Scientist: Our target is a fibronectin type-III domain of usherin: PEGIPSPELFSDTPTSVIISWQPPTHPNGLVENFTIERRVKGKEEVTTLVTLPRSHSMRFIDKTSALSPWTKYEYRVLMSTLHGGTNSSAWVEVTTRPS

The starting design is an antibody Fv: VH: QVQLVQSGAEVKKPGASVKVSCKASGYTYTYSDSHWVRQAPGQGLEWMGRISIYSGEIKYAPRLQDRVTMTRDTSTSTVYMELSSLRSEDTAVYYCARSWVNIILYWGQGTTVTVSS VL: DVVMTQSPLSLPVTLGQPASISCKSSQSLLPKDGINMLNWFQQRPGQSPRRLIYWADNRASGVPDRFSGSGSGTDFTLKISRVEAEDVGVYYCMQNYSEPWTFGQGTRLEIK

Backbone model:
């Protein structure tokens, strides 16, 4: 596949972001896991939040203490396949709610 | 600004059918479900079923499955609930609601349906 | 169907005092991913339900911090630390662990 569809993001509170994703329609190989990554918009440092098995519900809530209110973050989802490489979605922007 | 706007109040006779619409504006989530919940006068809330906006998959509450039909029109961002063979016990306010990741994010304003002879 | 049981069903309260509402489910609402599938809604007189708490303890946007949710598995609680006049209404818990989704009977909160 060309990549994972972009995840959908929702910041309901100033310090949380809910992420929902879908697997690609045509994966190249057996999906093993999904990894969620975050960065502050405009910064290079990437934080790995979690690696989840393929059987997981395709949703995750980021409630880390590192999230600041009214701050732009970007998230992406990486898919790893057995014996294959890792593919990623595009980075998607979300702004956390103000205090 | 997401908003769910429902069709207006209806008065029906027993044995008739009613079709209530719920139009979403401003909503952009692909993987969301539309739900219908009703509330008889002075009573609590009863979930009637849901339809997936993306896939069209439907699940009806078992108590109503023989009488309820849900459909969606993605071109107008509208969902419909039709309840047939109406009885006086179906008198209620009918709410649509929209969920994403199993969180109800929005509720419609409600549609009063009165079933009387 | 999962049965949701609220108590009390009627809750008269003096302004400024705390209030607590219990919700119990007939089966655990905690799936493998660790998120309790329990929600709280507020319904003010003449209005549609309003989301208060999702996933047991996450306060929805616009909900004052005097509201908090807690609990896990089968036992859940909604607390209001200091009740205000605008809190009058009926409070419902709802499980969305399995379909059909089911609500508690509601707790009517009134000011004395």

How does it sit on the domain?

Colleague: The structures and outcomes here are all computed, so experiments could tell a different story. Binder residues carry HC or LC, for heavy or light chain, and unprefixed residues are the target's. Numbering is sequential along each chain.

The Fv lies across the target's strands and neighboring loops. HC W100 rests against E8, L9, F10, I18 and S20, while the first HC binding loop gathers around E8. LC R51, LC Y54 and LC S61 surround the acidic D12. Elsewhere, HC V101 and LC D33 meet R59, and LC W55 leans on I61.

Scientist: What happens to binding in the HC Y29->F variant?

Colleague: It is predicted to go up, and this becomes the working design. Removing the hydroxyl gives up a hydrogen bond to the L9 backbone, but the ring stays against E8 and F10. That bond apparently adds little.

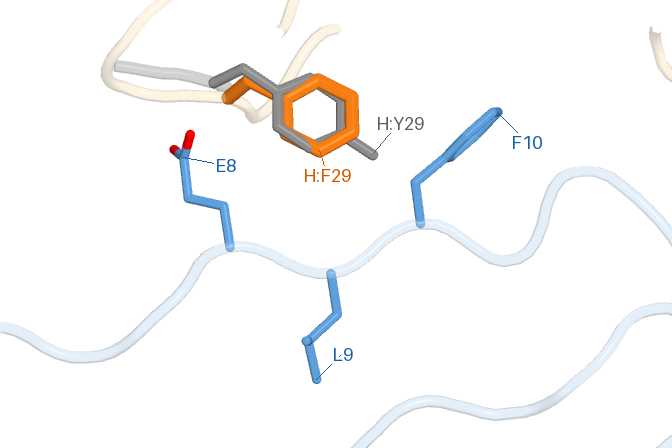
HC Y29->F beside E8, L9 and F10, with the old side chain gray, the new one orange and target residues blue. Throughout, dashed lines are the polar contacts of just the one model drawn; the text counts only contacts that most of the models share.

Scientist: Should HC T30->K be considered a downgrade from the working design?

Colleague: No, it is essentially a lateral move in the predictions, and it is not kept. Both residues hydrogen-bond to E8 through their backbone, which may explain why the side chain matters little.

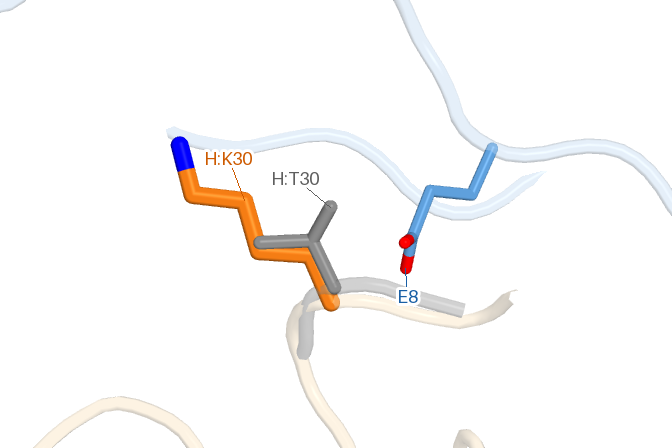
HC T30->K beside target E8.

Scientist: Does LC Y54->L tend to improve or spoil binding?

Colleague: It is expected to spoil it, so tyrosine stays. This framework residue hydrogen-bonds to D12 and lies against D12 and I18. Leucine, shorter and without a hydroxyl, only grazes D12. LC M37 also loses contact with R59.

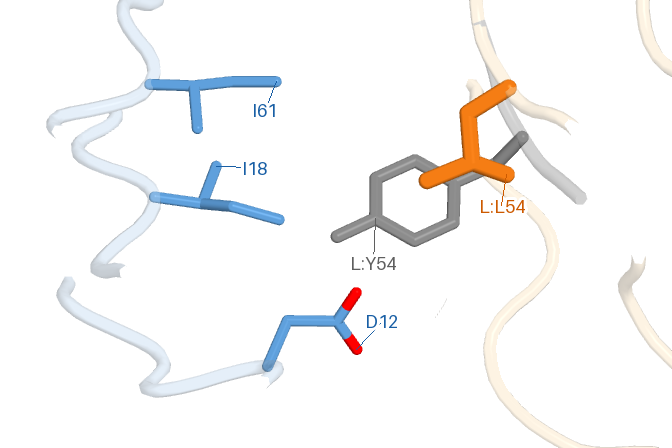
LC Y54->L with target D12, I18 and I61.

Scientist: Does LC A60->W confer improved recognition of the target?

Colleague: No, predicted recognition worsens. Alanine just reaches D12, while tryptophan finds no lasting partner. HC Y31 gains contacts with S6 and E8, but HC L105 leaves F10, and D12 loses its salt bridge to LC R51 and a hydrogen bond from LC S61. The added bulk may shift how the Fv sits.

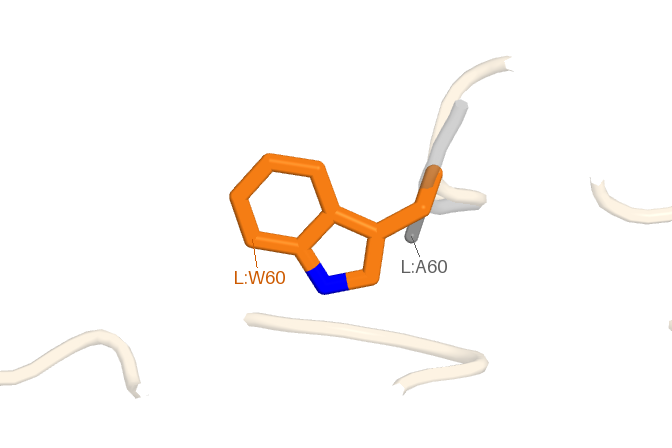
LC A60->W, with the old binder laid onto the new pose and no target residue close enough to draw.

Scientist: Up, down or flat: how does HC F29->L + HC T30->K + LC I35->Y affect binding?

Colleague: Up, by prediction, and all three enter the working design. Where LC I35 touches only R59, tyrosine spreads over R59, F60 and I61 and hydrogen-bonds to the I61 backbone. HC L29 keeps E8 but lets go of F10, and HC K30 retains the backbone bond to E8. Elsewhere, HC V101 gains a backbone bond to R59 and LC D33 a bond to S55, while LC M37 leaves R59. The tyrosine is a plausible contributor, though this variant cannot separate the substitutions.

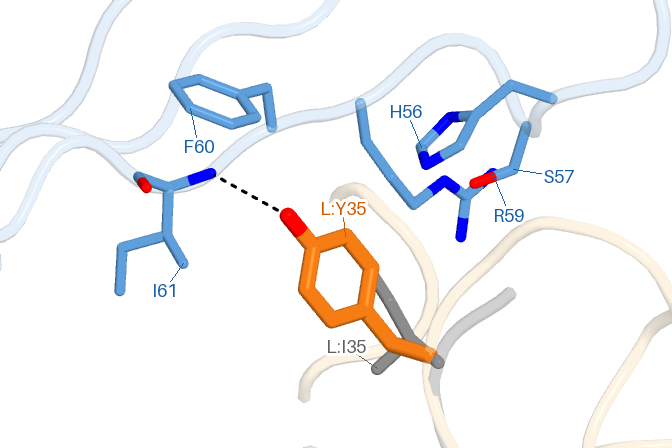
LC I35->Y with target H56, S57, R59, F60 and I61.

Scientist: Is HC L29->H better, worse or the same as the working design?

Colleague: About the same in computed binding, so leucine remains. Histidine keeps E8, reaches F10 and hydrogen-bonds to the L9 backbone. Those additions may only repay the cost of taking a polar ring out of water.

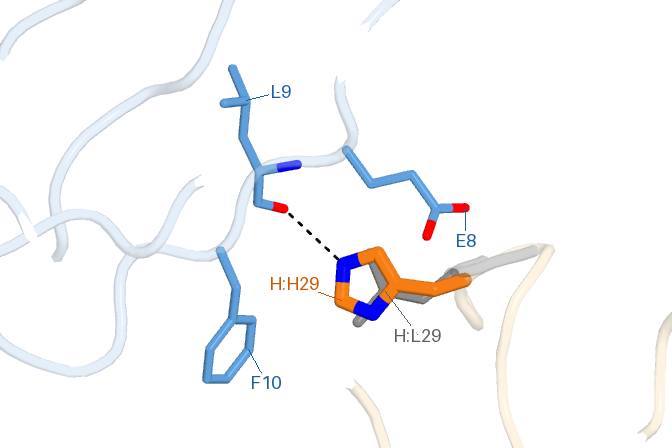
HC L29->H beside target E8, L9 and F10.

Scientist: What happens to binding with LC Y35->M?

Colleague: It is predicted to go down. Methionine touches R59 but gives up F60, I61 and the hydrogen bond, and LC D33 comes away from H56. This isolates the tyrosine and suggests that its broad ring and hydroxyl suit this strand better than a slim, flexible chain does.

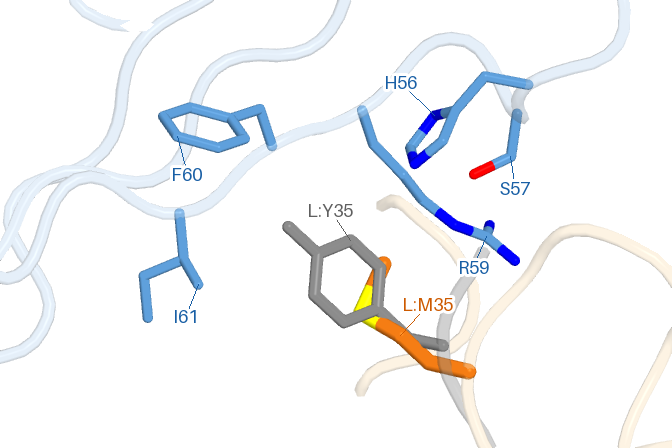
LC Y35->M with target H56, S57, R59, F60 and I61.

Scientist: Should we consider HC W100->S + HC I103->E + LC N58->Q a downgrade?

Colleague: Yes, a large predicted downgrade. In the working design, HC W100 covers the patch around F10 and hydrogen-bonds to E8, HC I103 brushes I18, and LC N58 bonds to K63. The variant cannot be placed reliably, so its contacts are unknown. Losing the big indole ring is a reasonable suspect, but the other substitutions may contribute.

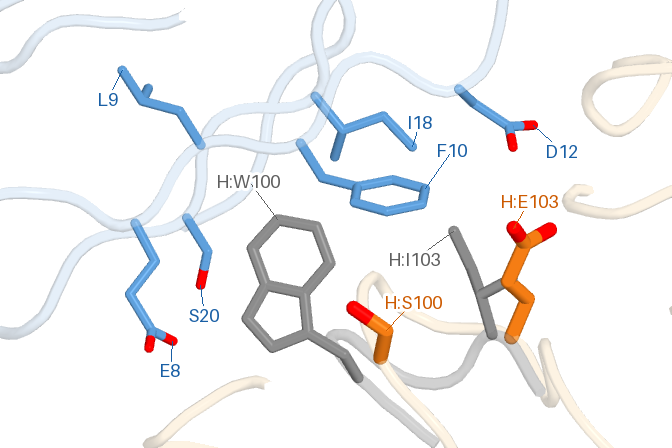
HC W100->S + HC I103->E laid onto the earlier design's pose, near target E8, F10, D12, I18 and S20.

Scientist: Would HC Y106->H + LC W55->E + LC S61->K improve or spoil binding?

Colleague: It is expected to spoil it badly. Beforehand, HC Y106 skims F10, LC W55 lies against R59 and I61, and LC S61 meets D12 and R97. No trustworthy arrangement emerges afterward. Trading an aromatic face for a charge beside the nonpolar I61 could be costly, though no single substitution can be blamed.

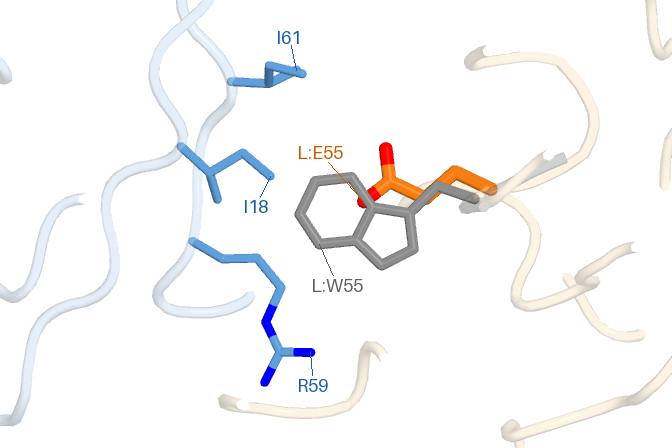
LC W55->E laid onto the earlier design's pose, near target I18, R59 and I61.

Scientist: Does HC L105->K improve recognition?

Colleague: No, modelled recognition is essentially unaffected, and leucine stays. Leucine rests on F10, whereas lysine makes no consistent target contact and the Fv sits differently. The contacts don't explain the tie.

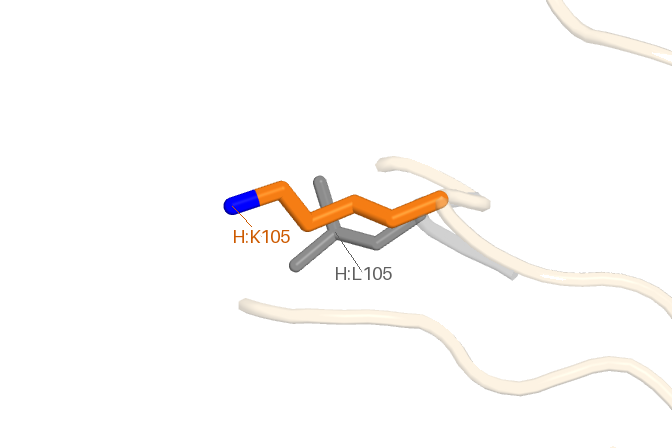
HC L105->K, with the old binder laid onto the new pose and no target residue near enough to show.

Scientist: Up, down or flat for HC T28->Q + HC Y31->P + LC R59->K?

Colleague: Down, the predictions say. HC Y31 touches E8 and Q22 and bonds to E8 through its backbone; proline, which lacks a backbone NH, hardly reaches E8. HC Q28 loses threonine's faint E8 contact, and HC L29 and HC K30 also release E8. LC K59, like the arginine, only grazes D12 and T13. LC D33 gains contacts with P53 and H56, but the disturbance around E8 probably outweighs them.

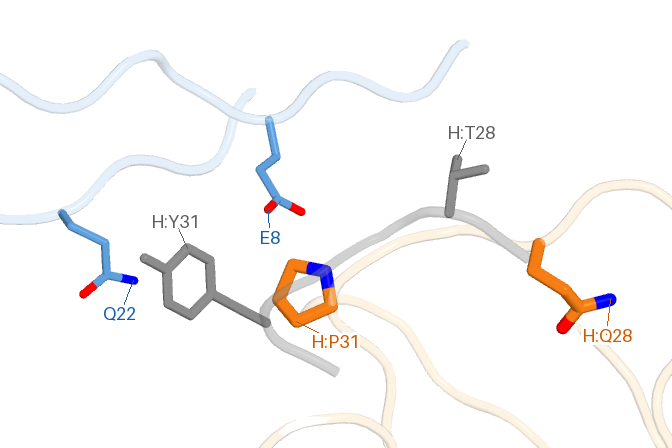
HC Y31->P + HC T28->Q beside target E8 and Q22.

Scientist: Is HC L29->M better, worse or the same for binding?

Colleague: Much the same, as modelled, so it is not adopted. Methionine keeps E8 and adds F10. As with histidine, reaching F10 from here brings no evident advantage.

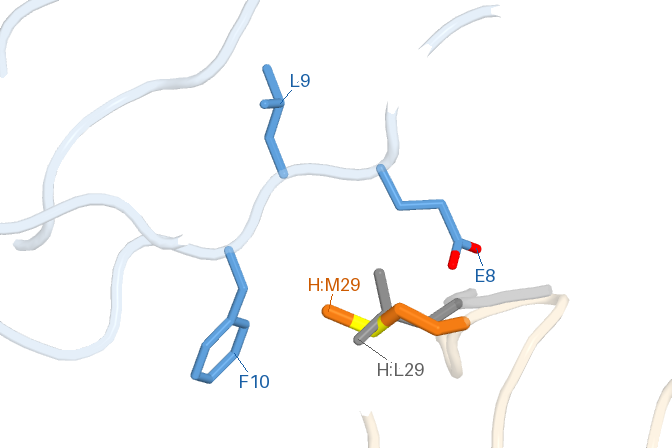
HC L29->M beside target E8, L9 and F10.

Scientist: What happens to binding in the LC Y54->R + LC R59->P + LC S61->G variant?

Colleague: It is predicted to fall sharply. LC R54 forms a salt bridge with D12 but abandons the tyrosine's contacts with I18 and I61. LC P59 keeps only a glancing touch on T13, and LC G61 bonds to D12 through its backbone but loses R97. Hydrogen bonds to S55, S57 and R59 disappear elsewhere. Pairing with D12's charge seems insufficient to offset the combined losses.

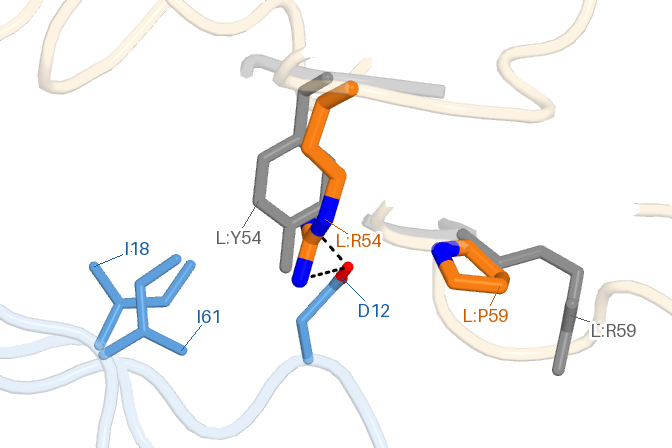
LC Y54->R + LC R59->P with target D12, I18 and I61.

Scientist: Does HC Y31->E count as a downgrade?

Colleague: Yes, a computed downgrade. The backbone bond to E8 survives, but the ring's packing against E8 and Q22 is gone, and HC W100 slips off L9. Glutamate also brings a negative charge near the acidic E8, which may add repulsion.

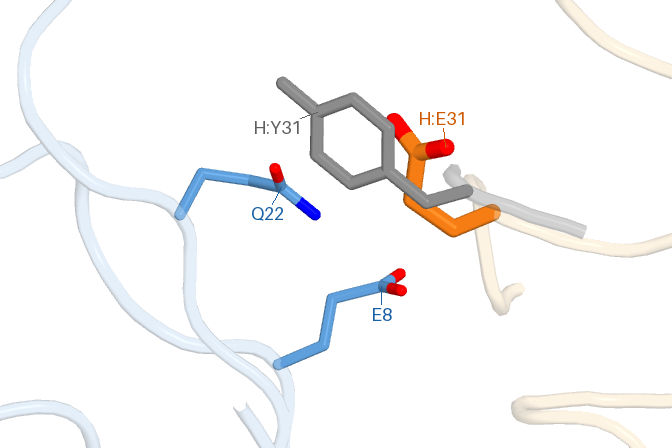
HC Y31->E beside target E8 and Q22.

Scientist: Does HC L29->H + HC K30->N + LC Y54->I tend to help or harm binding?

Colleague: It is expected to harm it greatly. The original HC residues meet E8, and LC Y54 spans D12, I18 and I61; the variant's placement is too uncertain to describe. Since HC L29->H alone is neutral and LC Y54->L is unfavorable, suspicion falls on losing the tyrosine, though HC K30->N is untested alone.

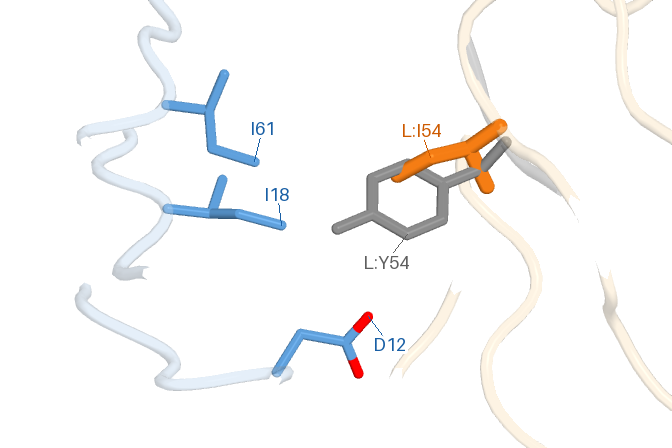
LC Y54->I laid onto the earlier design's pose, near target D12, I18 and I61.

Scientist: Does HC V101->E confer improved recognition?

Colleague: No, predicted recognition becomes far worse. Valine rests against R59 and bonds to it through its backbone. Glutamate trades that bond for a salt bridge to R59 and a hydrogen bond to S20. Meanwhile, packing is lost between HC Y31 and Q22, HC W100 and L9, and LC S61 and D12. Fitting in a longer, charged side chain may unsettle the wider interface.

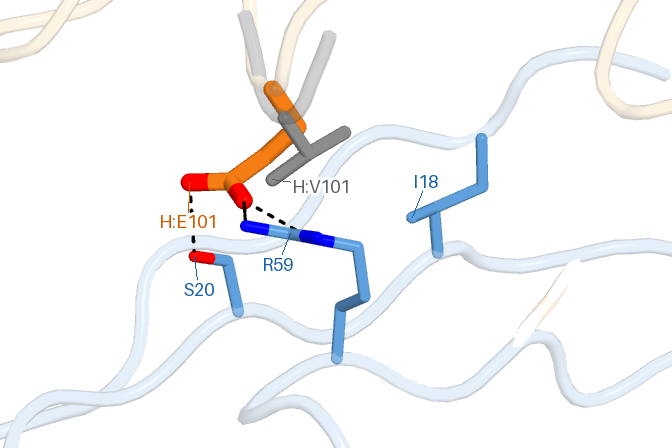
HC V101->E with target I18, S20 and R59.

Scientist: Up, down or flat: what does HC V101->F do to binding?

Colleague: Down steeply, by prediction. Phenylalanine keeps valine's interactions with R59 and adds S20, while LC Y35 loses its packing on R59. Those changes alone hardly explain so large a drop. Together with the glutamate result, it suggests there is little room here for anything bigger than valine.

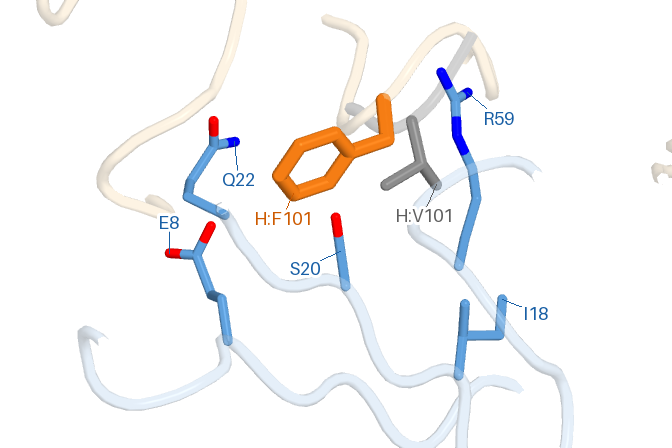
HC V101->F with target E8, I18, S20, Q22 and R59.

Scientist: Is LC N96->S better, worse or the same as the working design?

Colleague: Far better in predicted binding, and it is carried forward. Neither asparagine nor serine makes sustained contact with the target. However, HC N102 gains a hydrogen bond to R59, and the LC S61 backbone gains one to D12. The effect looks indirect; perhaps the smaller residue lets neighboring loops settle.

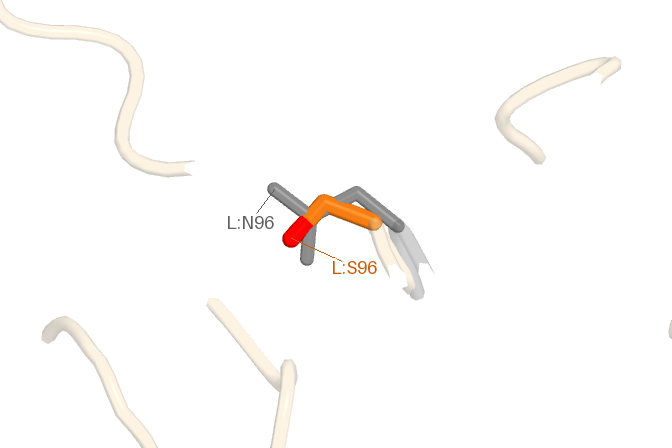
LC N96->S, with no target residue close enough to draw.

Scientist: Which design comes out best overall?

Colleague: The one carrying HC Y29->L + HC T30->K + LC I35->Y + LC N96->S. It is predicted to bind far better than the start, with a confidently modelled interface.

Its sequence is: VH: QVQLVQSGAEVKKPGASVKVSCKASGYTLKYSDSHWVRQAPGQGLEWMGRISIYSGEIKYAPRLQDRVTMTRDTSTSTVYMELSSLRSEDTAVYYCARSWVNIILYWGQGTTVTVSS VL: DVVMTQSPLSLPVTLGQPASISCKSSQSLLPKDGYNMLNWFQQRPGQSPRRLIYWADNRASGVPDRFSGSGSGTDFTLKISRVEAEDVGVYYCMQSYSEPWTFGQGTRLEIK

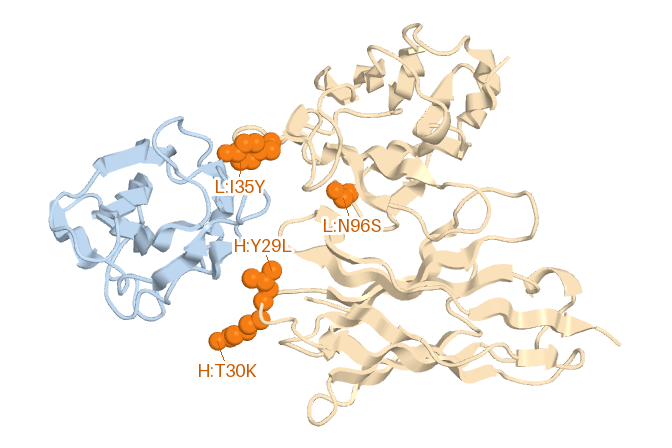
The whole final complex, with the target pale blue, the binder pale orange and side chains that differ from the start as orange spheres.

Scientist: So what does this target want from a binder?

Colleague: The predictions favor aromatic side chains laid across its strands, backed by hydrogen bonds. Single substitutions support tyrosine at LC 35 along R59, F60 and I61, at LC 54 between D12 and I18, and at HC 31 against E8 and Q22. HC W100 over F10 and I18, and LC W55 against I61, also look central, though they are changed only in combinations. Around these, LC R51 and LC S61 supply polar partners for D12.

Small residues are favored at other sites: valine at HC 101, alanine at LC 60 and, away from direct contact, serine at LC 96. HC 29 accepts leucine, methionine or histidine about equally, and HC 30 takes threonine or lysine, apparently working through its backbone.

The predictions argue against stripping the central aromatic rings, adding bulk at HC 101 or LC 60, and putting an acid at HC 31 beside E8. They also discourage pursuing a salt bridge to D12 or R59 at the expense of the surrounding packing.